Q: Which surface does this 75-residue minibinder cover on the TNase-like domain of Staphylococcal nuclease domain-containing protein 1 from Schizosaccharomyces pombe?

Target: RKLSVIIENVISGSRFRCFCPKENCYFMFACAGIRTPRTARNDQEKGEPFAEESLSLAKSLLQHDAQVEILSVDNNGCFLGDIYVNHDTNFALKLLSQGLAWCQGYASQSNVQYSQYHDTEAAAKEQKVGMWHD

Starting binder: MSFAERYVKRRGLKPGEIKELKILATAYRFARENLSDEEAEKYVKAMYERNKHRLPSLSEEDVKEILREMIKEVQ

A: It covers a largely hydrophobic patch of strands, including the target's Cys25, Phe27, Ile70, Val73 and Phe79, bordered by Glu23 in a helix and Asn75 and Asn76 in a loop. The binder meets it with helices 2 and 3 and the loop between them. All structures and binding changes here are computed predictions, unconfirmed by measurement.

Q: How's binding affected by mutating the binder's Phe30 to Lys and Leu35 to Phe?

A: Very negatively, the prediction says, so the start remains the running best. Phe30 in helix 2 and Leu35 in the loop both rest against the target's Ile70 and Phe79. The mutant has no reliable bound arrangement to inspect. Burying a charge is probably costly, though the bulkier ring at 35 may also matter.

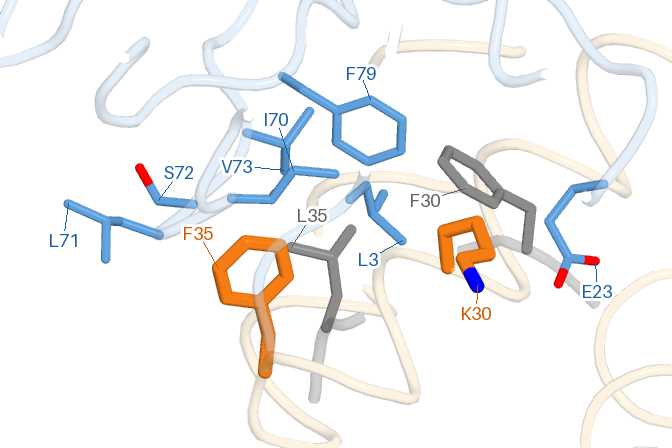
Phe30 to Lys and Leu35 to Phe, with old side chains gray, new ones orange, and target residues, including Ile70 and Phe79, blue. Throughout, dashed lines are the polar contacts of just the one model drawn; some don't hold up in repeat predictions, and the text doesn't count them.

Q: Does a mutant with Phe30 to His, Asn34 to Val, Glu39 to Leu and Tyr43 to Trp bind more tightly than the running best?

A: No; predicted binding is far weaker, and the mutant is dropped. All four original residues touch the target's strands, with Asn34 on Ile70, Glu39 on Ser72 and Val73, and both rings on Phe79. A more polar ring at 30 or a larger one at 43 could spoil that fit, but the mutant's placement is too uncertain to tell.

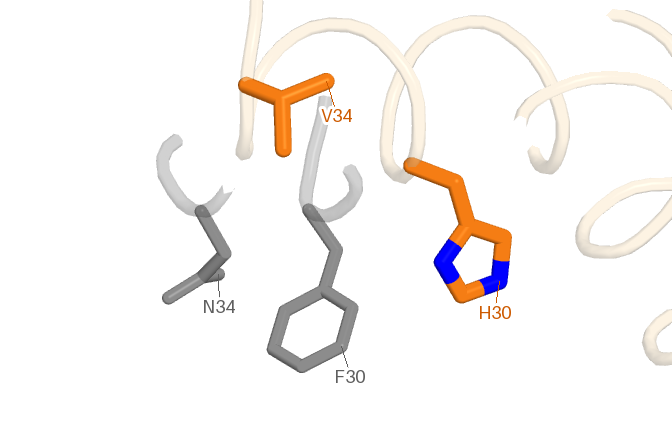
Phe30 to His and Asn34 to Val, with the old binder laid onto the new pose and no target residue near enough to draw.

Q: Sort Ala27 to Gly with Met47 to Gln into one of three bins: stronger binder, weaker binder, or no change.

A: Stronger binder, by a slight predicted margin, and both mutations carry forward. Position 27 in helix 2 grazes the target's Cys25 either way. In helix 3, Met47 has no lasting contact, whereas Gln47 brushes the target's Asn76 and Gly77. An amide may suit that polar loop, but neither mutation is tested alone.

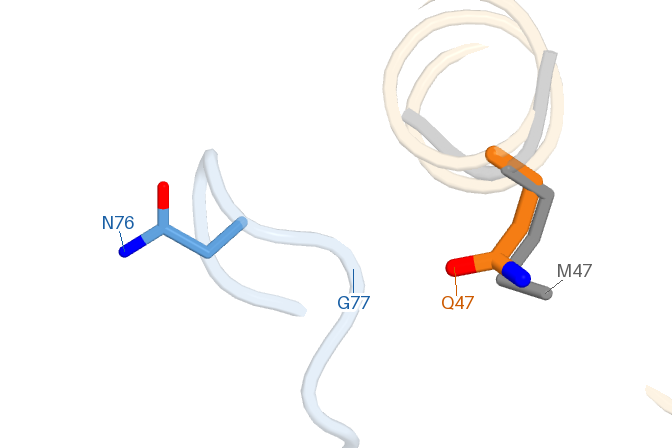
Met47 to Gln beside the target's Asn76 and Gly77.

Q: Is combining Ala4 to Ser, Gly27 to Ala, Ala31 to Val and Arg50 to Glu neutral as far as binding goes?

A: No, it's predicted to be highly detrimental, and the running best stands. Beforehand, Ala31 sits against the target's Phe79 and Arg50 hydrogen-bonds to the backbone of its Asn76. Valine might crowd the ring, and glutamate cannot donate that bond. With no dependable model of the complex, both remain guesses.

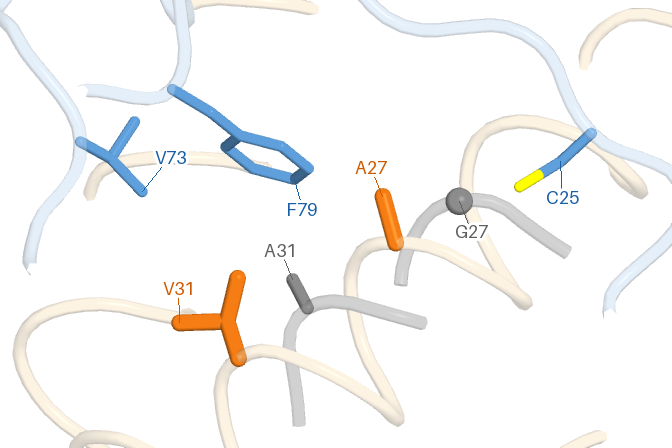
Ala31 to Val and Gly27 to Ala with the target's Cys25, Val73 and Phe79.

Q: How's binding affected by Phe30 to Ile alone?

A: Positively, in the prediction, making this the running best. Isoleucine keeps the ring's contacts with the target's Glu23, Phe27 and Phe79 but gives up Leu3, Cys20, Cys25 and Ile70. Meanwhile the binder's Gln47 gains a hydrogen bond to the target's Gly77 backbone. A smaller hydrophobic side chain may let the helices settle more comfortably.

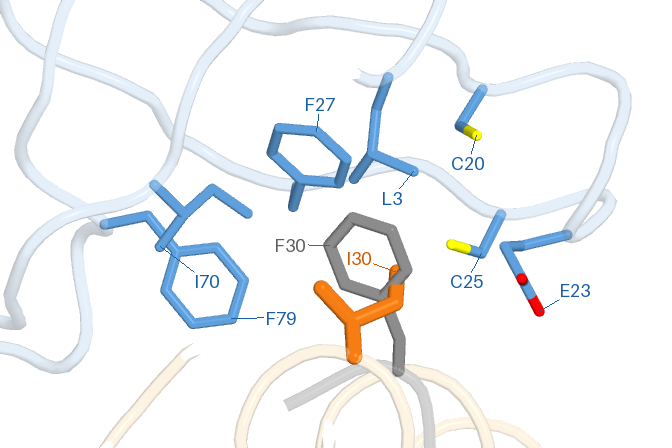
Phe30 to Ile among target residues including Glu23, Phe27 and Phe79.

Q: With Arg29 to Lys and Arg50 to Lys, does the binder hold the target more tightly than the running best?

A: Yes, it's predicted to bind more tightly, and both lysines stay. Lys29 preserves the salt bridge to the target's Glu23 and also lies against that residue. Lys50 hydrogen-bonds to the backbone of the target's Asn76, which Arg50 by now only skims. Ile30 picks up the target's Cys25, while Gln47 loses its bond. The shorter lysines may fit these edges better, though their contributions can't be separated.

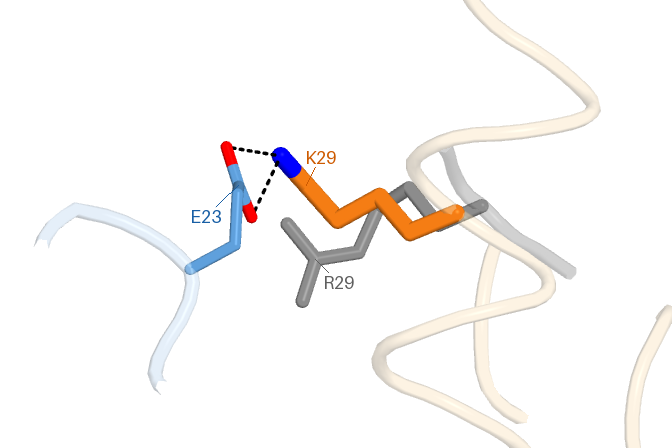
Arg29 to Lys beside the target's Glu23.

Q: Which bin takes Ala31 to Val, Lys42 to Glu, Ala46 to Lys and Ile66 to Leu: stronger, weaker, or no change?

A: Weaker, by a large computed margin, so none is kept. Lys42 in helix 3 lies along the target's Val73, Asp74 and Asn75, hydrogen-bonding to the Val73 backbone and to Asn75. Glu42 loses all of this, perhaps repelled by Asp74. Val31 still meets the target's Phe79, but Ile30 leaves its Cys25 and Phe27. New hydrogen bonds, including one from Lys46 to the target's Asn75, apparently don't compensate.

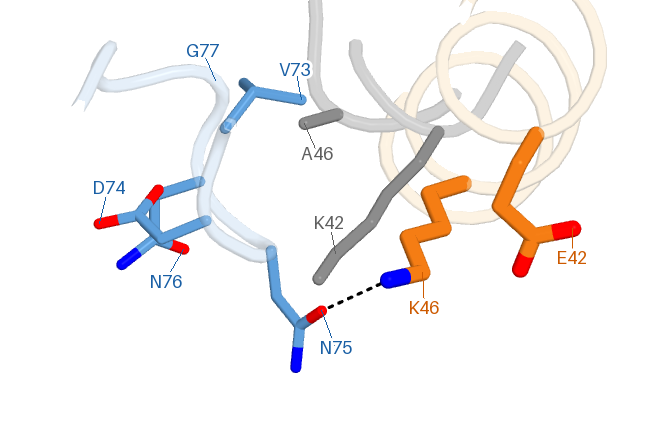
Lys42 to Glu and Ala46 to Lys along the target's Val73 through Gly77.

Q: Is it neutral to change Phe3 to Tyr, Val8 to Ala, Thr26 to Ala and Val44 to Phe?

A: No, it's modelled as slightly beneficial, and all four join the running best. Only position 26 in helix 2 steadily touches the target, meeting Cys25 as either threonine or alanine. The contacts don't explain the gain.

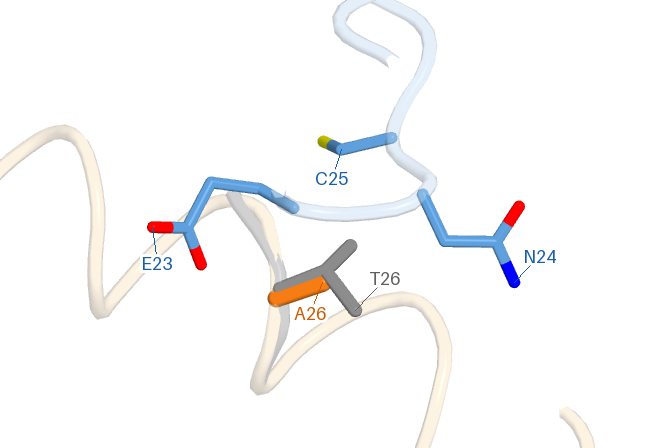
Thr26 to Ala near the target's Glu23, Asn24 and Cys25.

Q: How's binding affected by Ile30 to Phe with Lys42 to Ala?

A: Negatively, with a large predicted loss, so the running best is unchanged. No trustworthy bound structure emerges. Phenylalanine undoes the earlier gain on the hydrophobic patch, and alanine cannot make lysine's hydrogen bonds to the target's Val73 and Asn75. Both plausibly contribute.

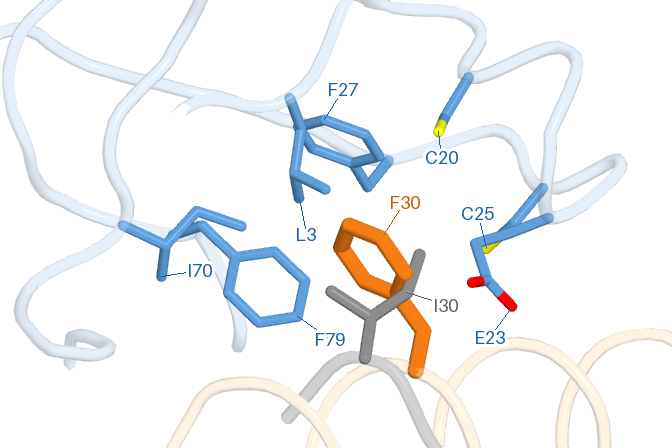
Ile30 to Phe among target residues including Cys25, Phe27 and Phe79.

Q: Does the mutant with Tyr28 to Arg, Lys29 to Arg, Lys42 to Glu and Glu73 to Asp bind more tightly than the running best?

A: No; binding is expected to be much weaker, and it's set aside. Binder positions 28 and 73 make no steady target contact, and Arg29 retains the salt bridge to the target's Glu23. Suspicion falls on Glu42, which loses lysine's hydrogen bonds and only grazes the target's Val73. Leu35 also loses hold of that valine, and Ala46 of the target's Asn76.

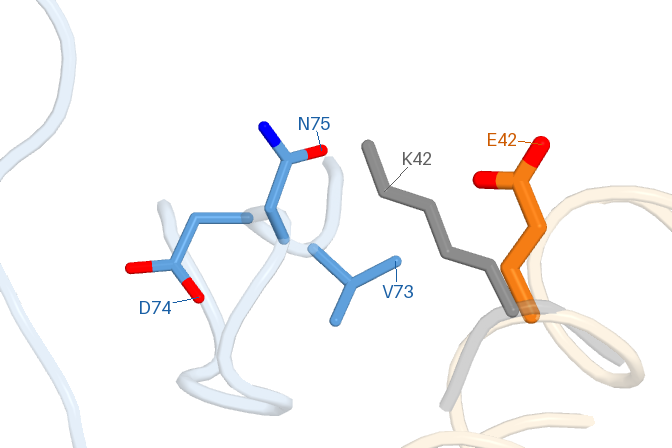
Lys42 to Glu with the target's Val73, Asp74 and Asn75.

Q: Sort Ile23 to Leu, Gly27 to Ala, Leu35 to Lys and Lys42 to Glu, taken together: stronger binder, weaker binder, or no change.

A: Much weaker binder, as predicted, and nothing carries over. Leu35 normally nestles against the target's Ile70 through Val73 and Phe79, a greasy setting unlikely to welcome lysine. Glu42 again removes a hydrogen-bond donor. These are inferences from the old contacts, since the mutant can't be placed with confidence.

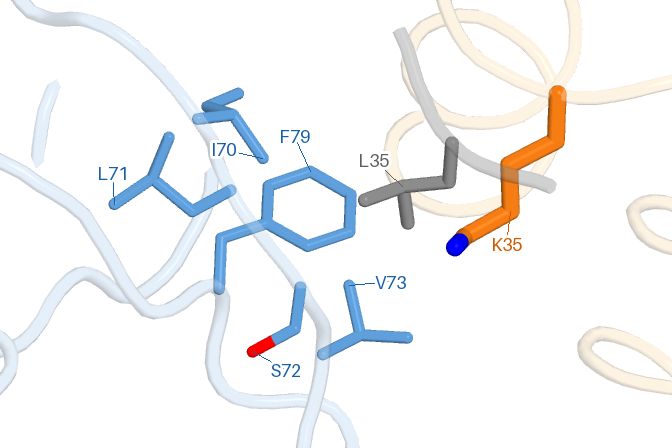
Leu35 to Lys with the target's Ile70 through Val73 and Phe79.

Q: Is Ala4 to Leu with Val74 to Ser a neutral change for binding?

A: No, it's predicted to be beneficial, and it becomes the running best. These binder positions, in helices 1 and 4, have no steady contact with the target before or after. An effect on the binder's own fold is possible, but the contacts offer no explanation.

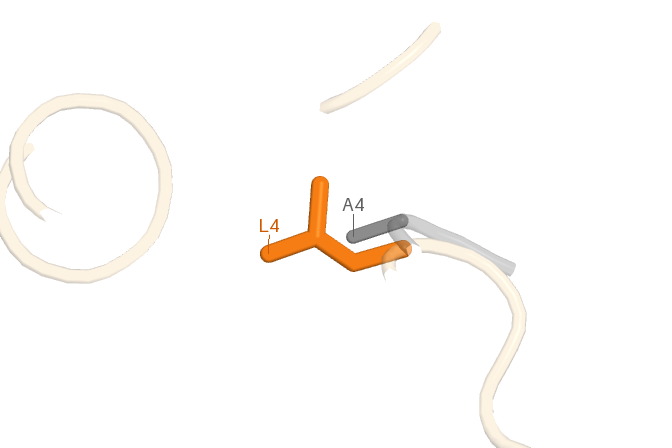
Ala4 to Leu, with no target residue close enough to draw.

Q: How's binding affected by Ala26 to Trp and Glu39 to Tyr?

A: Very negatively, by the prediction, so neither stays. Ala26 touches only the target's Cys25, while Trp26 adds Cys20, Phe27 and a hydrogen bond to Glu23. Tyr39 keeps the target's Ser72 and adds Val73. However, Lys29 and Ile30 both lose contact with Glu23, and the salt bridge goes. Tryptophan may be displacing interactions worth more than its own.

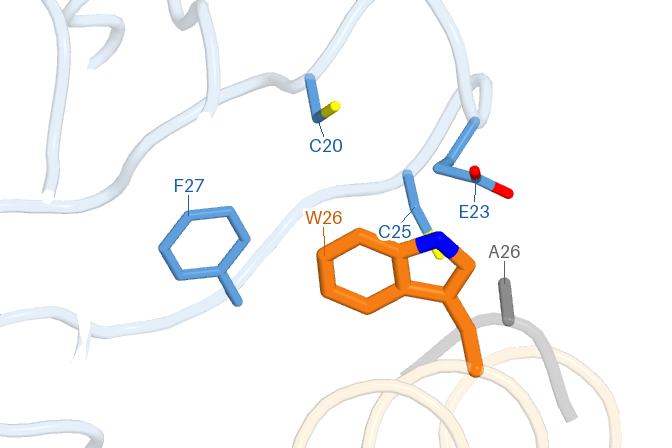
Ala26 to Trp with the target's Cys20, Glu23, Cys25 and Phe27.

Q: Does Gly27 to Tyr with Tyr43 to Met give tighter binding than the running best?

A: No; computed binding is weaker, and the running best holds. Unlike glycine, Tyr27 presses against the target's Phe27 and Phe79 and hydrogen-bonds to its Met28 backbone. Met43 retains tyrosine's contacts with the target's Val73, Gly77 and Phe79. Yet Ile30, Leu35 and Lys42 lose the target's Cys25, Val73 and Asp74, respectively. Despite new hydrogen bonds elsewhere, bulk at 27 or the missing ring at 43 may seat the binder less well.

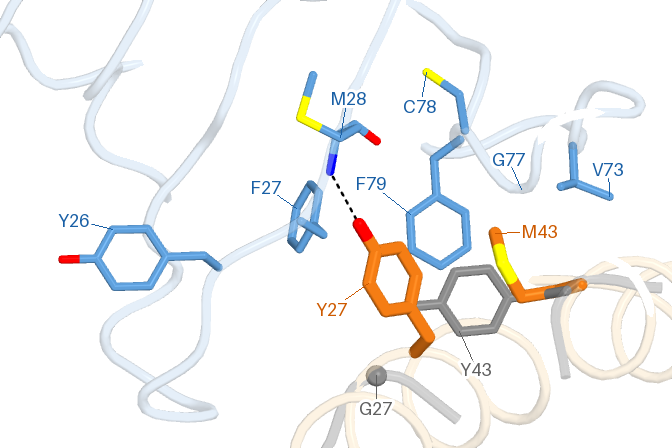
Tyr43 to Met and Gly27 to Tyr with target residues including Phe27, Met28, Val73 and Phe79.

Q: Which design is best overall?

A: The one completed by Ala4 to Leu and Val74 to Ser, predicted to be far better than the start. It also carries Tyr3, Ala8, Ala26, Gly27, Lys29, Ile30, Phe44, Gln47 and Lys50.

Final binder: MSYLERYAKRRGLKPGEIKELKILAAGYKIARENLSDEEAEKYFKAQYEKNKHRLPSLSEEDVKEILREMIKESQ

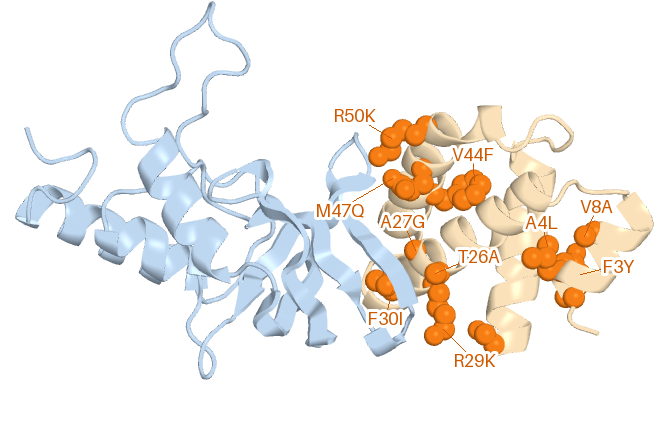
The final complex, with the target pale blue, the binder pale orange, and side chains that differ from the start as orange spheres.

Q: What does this target want from a binder?

A: The predictions favor a hydrophobic core of Ile30, Ala31, Leu35 and Tyr43 around the target's Phe79. At the edges they favor lysines: Lys29 for the target's Glu23, Lys42 for its Val73 backbone and Asn75, and Lys50 for its Asn76 backbone.

Only the preference for isoleucine over phenylalanine at 30 rests on an isolated mutation. The combined mutants suggest keeping binder positions 26, 27 and 31 small, and avoiding polar or charged side chains at 30 and 35, glutamate at 50, and the loss of Lys42. Added contacts are disfavored when they come at the expense of this core and its flanking lysines.